User: The target is a cytochrome c domain-containing protein from Betaproteobacteria.

Target sequence: MSFARTLAATLGASATLACLSTADAASPRCPESRATKKAPDDYLQRKNPVAPEAYKKKVAEEIFFGDGLSIACASCHGAKGDGAGDMASMFDPPPRNFRCKATMADVPDGQVFWVVRFGSPGTSMPPHKHLSDERIWQVVLYLRQLAN

Starting minibinder: GLSPEEKAQAEAEKLERMYKVARKLLSNSIYDVKNDKSLSPEERAYSKEFIKSQKKRHKQVFLNLKEKFKEQGMLDSPEFKEIKRLYKELVAQ

Predicted complex (target, then binder):
């Protein structure tokens, strides 16, 4: 009892932090509040030029789920795009939850495009310079479908 | 289902694959900033900020991976040895 109390005093702050971290990790992040480095203004004003009838779902899915040659979005963002991929616990901040309408409604298409192309400083989201503009815009349409 | 040992091995293989991809992307980003003359000044400045941020974070990713492999008793595994080799090469870059 007294030995456990002494350890509890030292571990109390650690246990409290661990409990908070565990609870946060188990809950969907929606909405999510964090600072994100903004794209240049001309990118922020860009609208997705791919019309809904020109959407190529199979192309977007090949990018999102990967074909073994480049990092798949789902490896970090999860197969559901909820930011809870297998690797999510390795990253701080965790991957963005694309299923959250409240968060994604405030993110312009041009910001999404820019982050896919050039990555996001302060996070583990890497650049995908190898993707063409059209392929990135197809992925942007895919991501918007995830929010329903 | 998988035994605890089989789950640990599957996770080790997944972590190695994901580390290889993340490490390759950082190496490519460093190469591109040095060598891609088509980047605008804004794109280059943004990419340099990303690389600076990623170098700091990559060290933490490696330390977190090391702890995960240690907790599973897998620091001598081929998967962790490869991660460690690749990390040392990146740091020497």
């Amino acid at each position: 009892m007294s030995f456990a109390r002494t350890l509890a005093a030292t571990l109390g702050a650690s246990a409290t932090l661990a409990c908070l971290s565990t609870a946060d990790a188990a809950s969907p992040r929606c909405p999510e509040s964090r600072a994100t480095k903004k794209a240049p203004d001309d990118y922020l004003q860009r609208k997705n030029p791919v019309a809904p009838e020109a959407y190529k779902k199979k192309v977007a899915e090949e990018i999102f789920f990967g074909d073994g040659l480049s990092i798949a979005c789902a490896s970090c963002h999860g197969a559901k795009g909820d930011g809870a991929g297998d690797m999510a616990s390795m990253f701080d901040p965790p991957p963005r939850n694309f299923r959250c309408k409240a968060t994604m409604a405030d993110v312009p298409d041009g910001q999404v495009f820019w982050v896919v192309r050039f990555g996001s400083p302060g996070t583990s989201m890497p650049p995908h310079k190898h993707l063409s503009d059209e392929r990135i815009w197809q992925v942007v349409l895919y991501l918007r479908q995830l929010a329903n | 289902g998988l035994s605890p040992e089989e789950k640990a091995q599957a996770e080790a293989e997944k972590l190695e694959r994901m580390y290889k991809v993340a490490r390759k992307l950082l190496s490519n980003s460093i190469y591109d900033v040095k060598n891609d003359k088509s980047l605008s000044p804004e794109e280059r400045a943004y990419s340099k900020e990303f690389i600076k941020s990623q170098k700091k974070r990559h060290k933490q990713v490696f330390l977190n991976l090391k702890e995960k492999f240690k907790e599973q008793g897998m620091l001598d595994s081929p998967e962790f040895k490869e991660i460690k080799r690749l990390y040392k090469e990146l740091v020497a870059q």

Expert: All structures here are computed, so every effect on binding is a prediction rather than a measurement.

User: Up, down, or flat: predicted binding after mutating the binder's methionine 18 to glutamine and arginine 57 to isoleucine?

Expert: Up, by a lot. Gln18 keeps methionine's contact with target Met87, adds Met90 and hydrogen-bonds to the Asp86 backbone. Ile57 gives up arginine's backbone hydrogen bonds to target Asp92 and Gly122 but still rests against Gly122 and Thr123. Binder Val61 now reaches target Met90 and Phe91. Closer nonpolar packing may explain the gain, though neither mutation can take sole credit. This variant becomes the parent sequence.

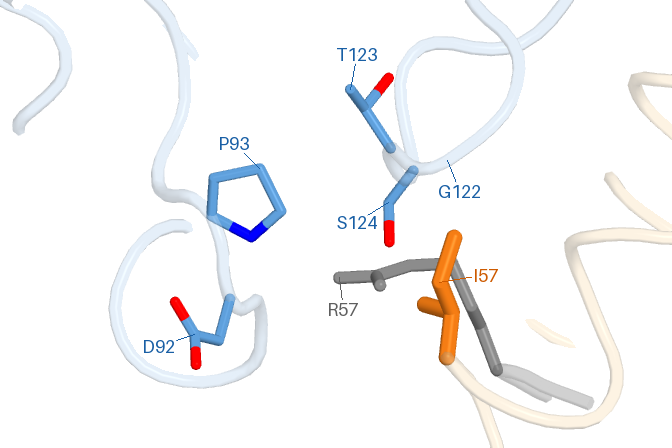
Arginine 57 to isoleucine near target Asp92, Gly122 and Thr123, with the old side chain gray, the new one orange and target residues blue. In every panel, a dashed line is a polar contact in that particular model; only those that persist from model to model count as bonds in the text.

User: True or false: glutamine 18 to asparagine with glutamate 42 to glutamine would boost predicted affinity.

Expert: False; it stays level. The shorter Asn18 loses the hydrogen bond to target Asp86 but still touches Met87 and Met90. Gln42 stays against target Pro40 and removes a negative charge near target Asp42. The effects may be small or may cancel, and the parent sequence stands.

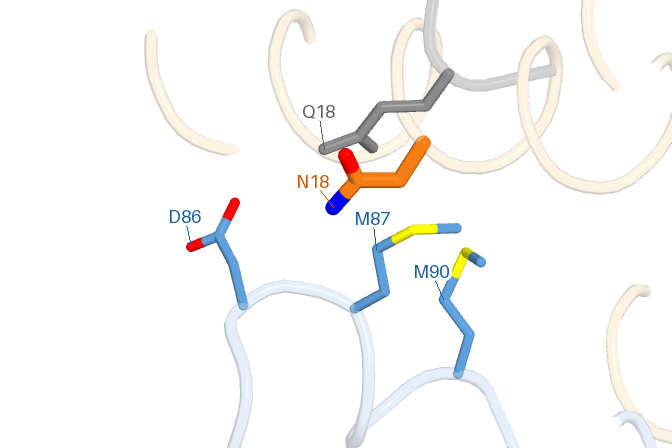
Glutamine 18 to asparagine beside target Asp86, Met87 and Met90.

User: How does a variant with glutamate 43 to serine and tyrosine 46 to arginine stack up against the parent sequence?

Expert: Far behind in predicted binding, with no reliable placement on the target. In the parent sequence, binder Glu43 and Tyr46 both lie against target Trp114 and Phe118, and Tyr46 hydrogen-bonds to Trp114 and the Gly119 backbone. Serine probably covers too little of this aromatic patch, while arginine would bring positive charge toward target Lys37. Either could be responsible.

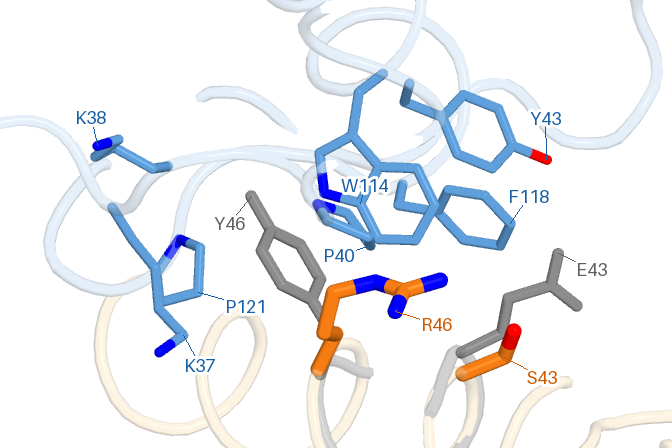
Tyrosine 46 to arginine and glutamate 43 to serine, laid onto the earlier pose near target Lys37, Trp114 and Phe118.

User: Does binding go up, down, or stay flat after aspartate 32 to asparagine and isoleucine 57 to methionine?

Expert: Down, in the prediction. Asn32 makes fuller contact with target Lys129, which aspartate only grazes, but lacks the complementary charge. Met57 trades target Gly122 for Ser124 while keeping Thr123. A flexible chain may fit this loop less snugly than isoleucine, though the pairing leaves the cause open.

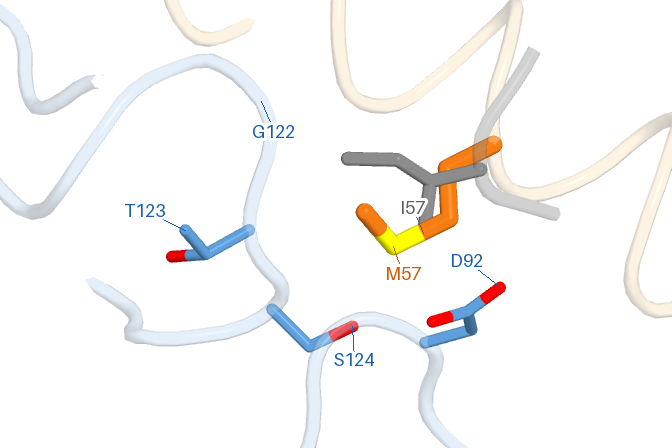
Isoleucine 57 to methionine beside target Gly122, Thr123 and Ser124.

User: True or false: glutamine 18 to valine would raise affinity.

Expert: False; predicted affinity holds steady. Val18 keeps target Met87 but loses Met90 and the Asp86 hydrogen bond. Binder Lys14 and Asp32 gain salt bridges to target Asp86 and Lys129, while binder Val21, Leu25 and Ser29 lose some packing. Glutamine's hydrogen bond seems replaceable, but the parent sequence stays.

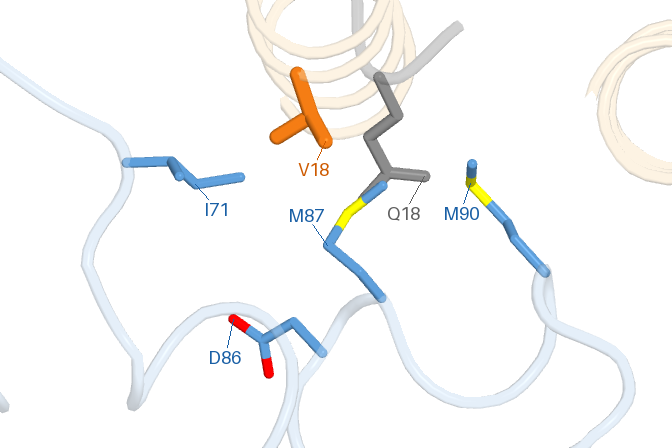
Glutamine 18 to valine near target Asp86, Met87 and Met90.

User: How does isoleucine 57 to tyrosine compare with the parent sequence?

Expert: Behind it on predicted binding. Tyr57 leaves target Gly122 and Thr123 and hydrogen-bonds to the backbone of Met90 and Asp92. Binder Gln54 picks up target Ser124, but binder Val61 loses Met90 and Phe91. The bulky ring apparently costs more in packing than the new hydrogen bonds repay.

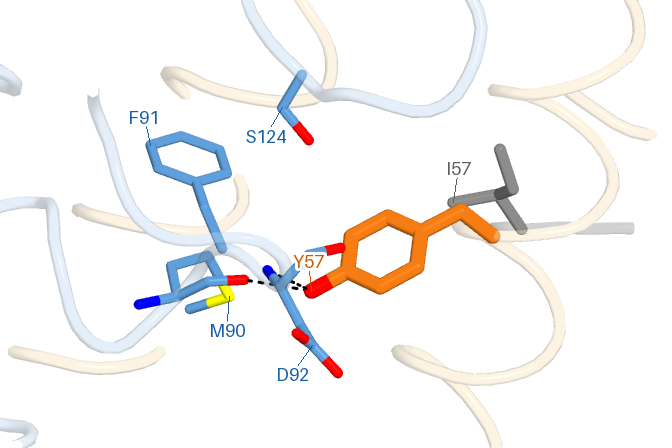
Isoleucine 57 to tyrosine near target Met90, Phe91 and Asp92, with the old binder laid onto the new pose.

User: Up, down, or flat for glutamate 43 to glutamine plus glutamate 49 to alanine?

Expert: Sharply down, as modeled. Gln43 keeps target Phe118 but loses Trp114. Ala49 gives up glutamate's salt bridge with target Lys37 and its contact with Pro121. The binder shifts, and its Glu42, Ile57 and Val61 also shed contacts. The two acidic side chains may help hold the second helix in position, though their shares cannot be separated here.

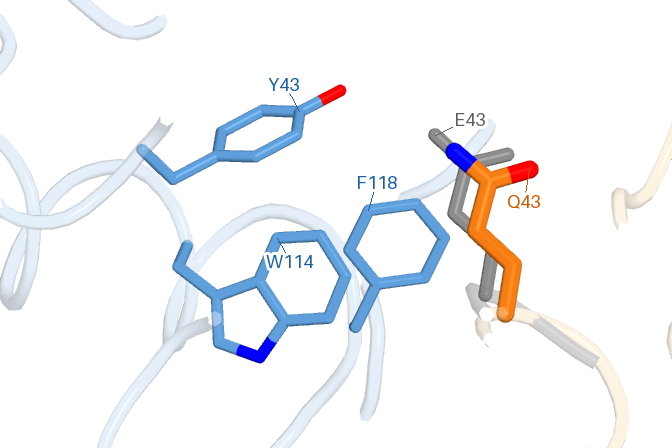
Glutamate 43 to glutamine beside target Tyr43, Trp114 and Phe118.

User: True or false: leucine 39 to alanine would boost affinity.

Expert: True, predicted affinity goes up. Leu39, in a binder loop, only brushes target Phe118 and Lys129, and Ala39 has no lasting contact. Elsewhere, binder Ser47 gains a hydrogen bond to target Lys129 and binder Leu65 meets target Met90, while binder Val61 loses target Phe91. Trimming the leucine may let neighboring residues settle better. This variant is the new parent sequence.

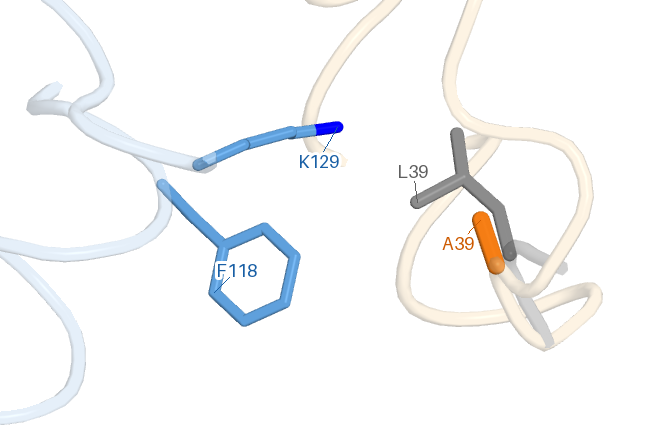
Leucine 39 to alanine near target Phe118 and Lys129.

User: How does tyrosine 46 to asparagine stack up against that parent sequence?

Expert: Far behind; the prediction finds no dependable bound arrangement. Binder Tyr46 touches target Lys37, Trp114, Phe118, Gly119 and Pro121, with hydrogen bonds to Trp114 and the Gly119 backbone. Asparagine can hydrogen-bond too, but it lacks the reach and the broad ring. Since this mutation comes alone, it points to Tyr46 as an anchor.

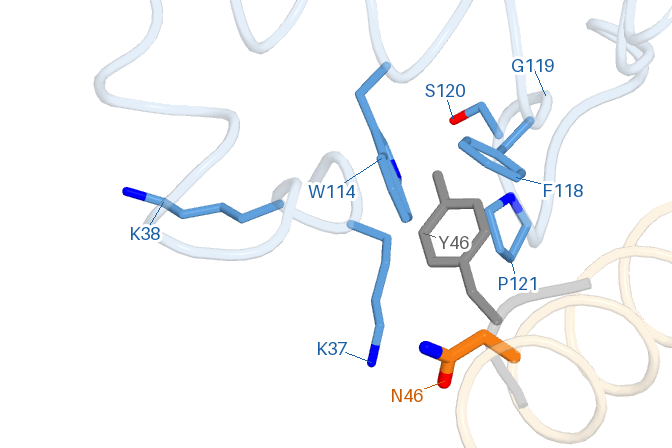
Tyrosine 46 to asparagine, laid onto the earlier pose near target Lys37, Trp114, Phe118 and Pro121.

User: Up, down, or flat: binding after phenylalanine 50 to tyrosine?

Expert: Flat, by prediction. Both rings lie against target Ser120, Pro121, Met125, Pro126 and Pro127. This proline-rich surface seems to suit either aromatic, and the added hydroxyl finds no hydrogen-bond partner on the target. Phe50 stays.

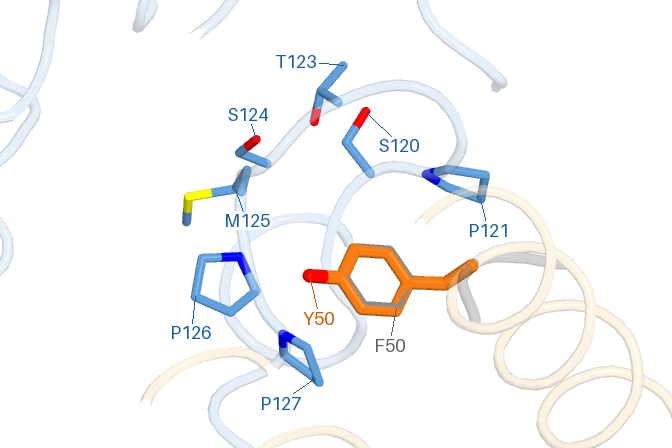
Phenylalanine 50 to tyrosine against target Pro121, Met125, Pro126 and Pro127.

User: True or false: glutamate 49 to histidine would strengthen binding.

Expert: False; predicted affinity goes down. His49 still touches target Lys37 and Pro121, but the salt bridge with Lys37 is gone. Together with the earlier variant carrying Ala49, this suggests that the negative charge matters and contact alone is not enough.

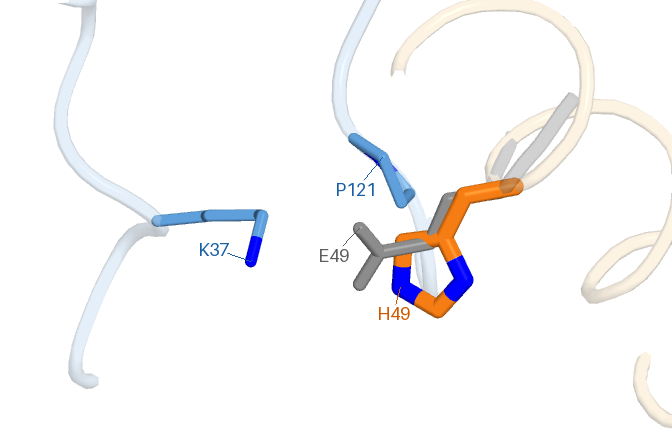
Glutamate 49 to histidine beside target Lys37 and Pro121.

User: Where does phenylalanine 50 to tyrosine with lysine 68 to tyrosine stand against the parent sequence?

Expert: Roughly level in predicted binding. Tyr50 again covers the same target loop as phenylalanine, and binder position 68 has no consistent contact with either side chain. The parent sequence is unchanged.

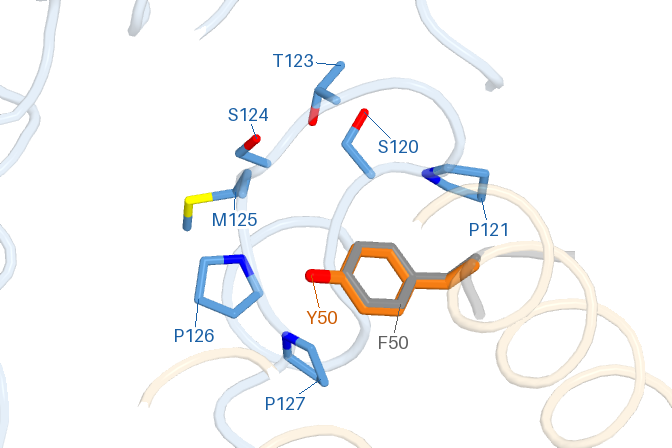
Phenylalanine 50 to tyrosine near target Ser120, Pro121, Met125 and Pro127.

User: Up, down, or flat after serine 47 to proline and isoleucine 57 to valine?

Expert: Steeply down in the prediction, with no trustworthy pose. Proline removes the side chain that hydrogen-bonds to target Lys129 and could distort the helix right beside binder Tyr46. Valine offers less surface than isoleucine for target Gly122 and Thr123. Proline is the likelier cause on chemical grounds, but neither mutation is tested alone.

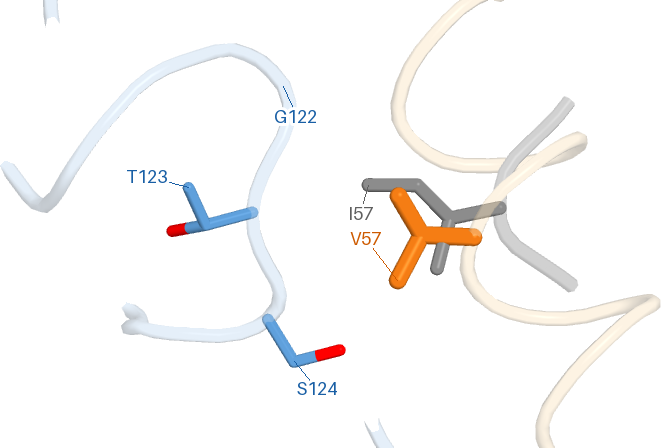
Isoleucine 57 to valine near target Gly122, Thr123 and Ser124.

User: True or false: valine 21 to threonine would improve affinity.

Expert: False; it is expected to stay level. Threonine has nearly valine's shape and keeps the contacts with target Ile71 and Met87. The site appears to tolerate a hydroxyl without rewarding it, so Val21 remains.

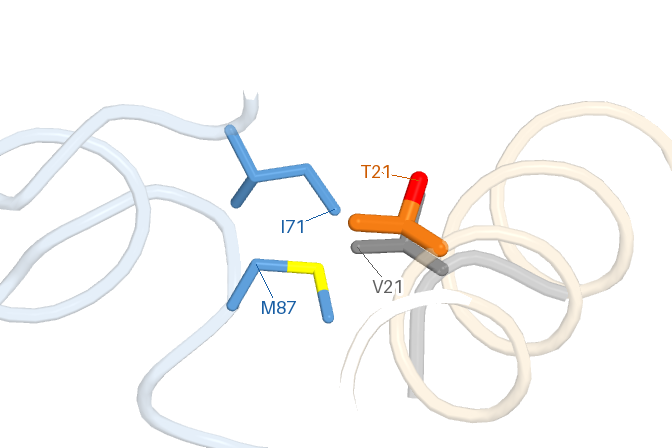
Valine 21 to threonine beside target Ile71 and Met87.

User: How does lysine 68 to tyrosine on its own stack up against the parent sequence?

Expert: About even on predicted binding. Neither residue stays in touch with the target, so the ring presumably has little to act on. Lys68 is kept.

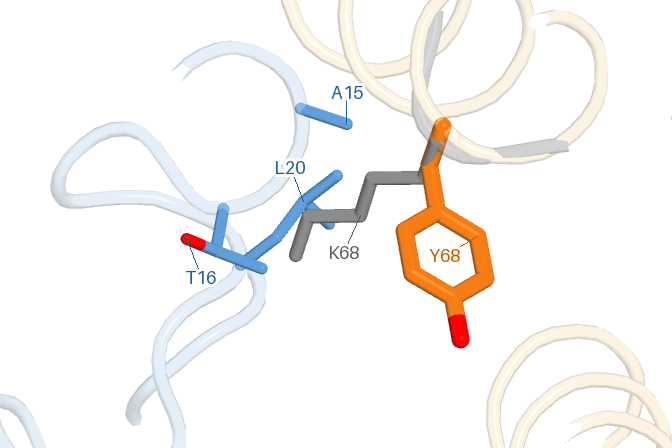
Lysine 68 to tyrosine, with the old binder laid onto the new pose and target Ala15, Thr16 and Leu20 drawn.

User: Up, down, or flat: binding after arginine 17 to lysine?

Expert: Flat, as modeled. Binder Arg17 forms a salt bridge with target Asp86, whereas Lys17 keeps the charge but makes no persistent contact. That bridge appears to contribute little, and the parent sequence stands.

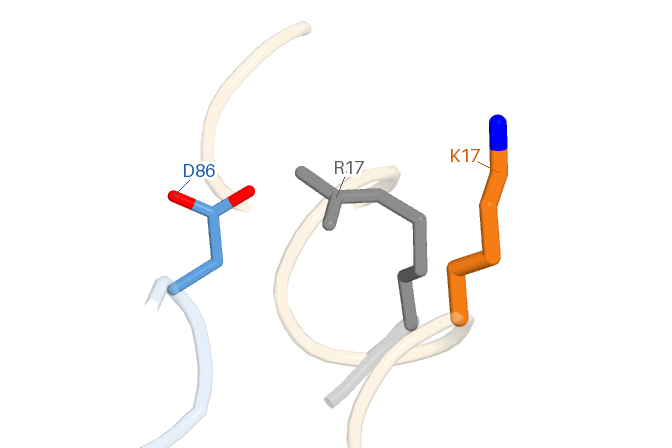
Arginine 17 to lysine near target Asp86.

User: True or false: serine 29 to histidine would boost affinity.

Expert: False; predicted affinity falls steeply. His29 touches target Pro127 just as serine does, and binder Ser53 gains contact with target Pro121. However, binder Asp36 loses its packing against target Lys129, and binder Glu43 loses both its hydrogen bond to target Tyr43 and its contact with Trp114. The larger ring may nudge the binder out of position, though the local contact does not explain so large a drop.

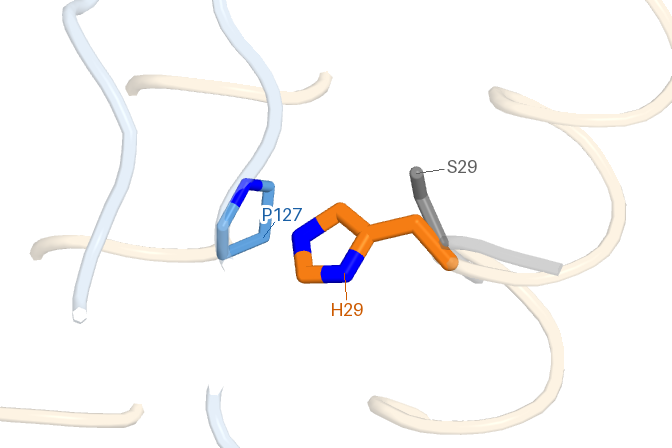
Serine 29 to histidine beside target Pro127, with the old binder laid onto the new pose.

User: Which design is best overall, and what does this target want from a binder?

Expert: The best carries methionine 18 to glutamine, arginine 57 to isoleucine and leucine 39 to alanine. It is predicted to bind far better than the start, with a confidently modeled interface.

Final sequence: GLSPEEKAQAEAEKLERQYKVARKLLSNSIYDVKNDKSASPEERAYSKEFIKSQKKIHKQVFLNLKEKFKEQGMLDSPEFKEIKRLYKELVAQ

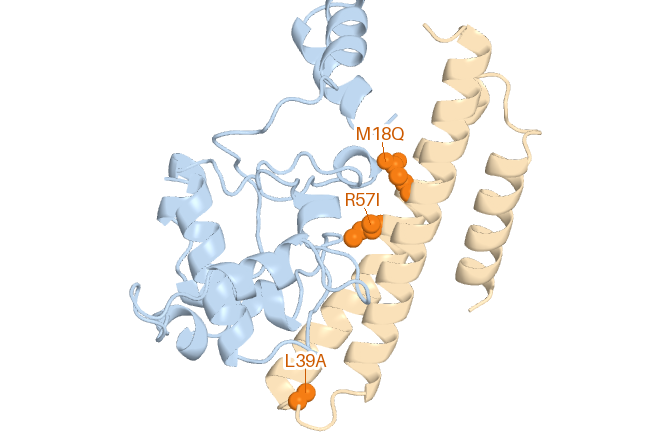
The whole final complex, with the target pale blue, the binder pale orange and side chains that differ from the start as orange spheres.

The predictions favor an interface built around the binder's second helix. Tyr46 supplies a ring and hydrogen bonding at target Trp114, Phe118 and Gly119, with binder Glu43 alongside. Position 49 does best with a negative charge facing target Lys37, and position 50 accepts phenylalanine or tyrosine against the proline-rich loop. Isoleucine suits position 57, at target Gly122 and Thr123, while binder Val61 and Leu65 add nonpolar contact with target Met90.

Small side chains are favored at binder positions 29 and 39. The first helix is more forgiving near target Ile71, Asp86 and Met87, where binder positions 17, 18 and 21 tolerate the modest changes tried. The predictions argue against shrinking Tyr46, neutralizing Glu49, or placing a ring at 29 or 57, and, less certainly, against replacing Glu43 or putting proline in the second helix.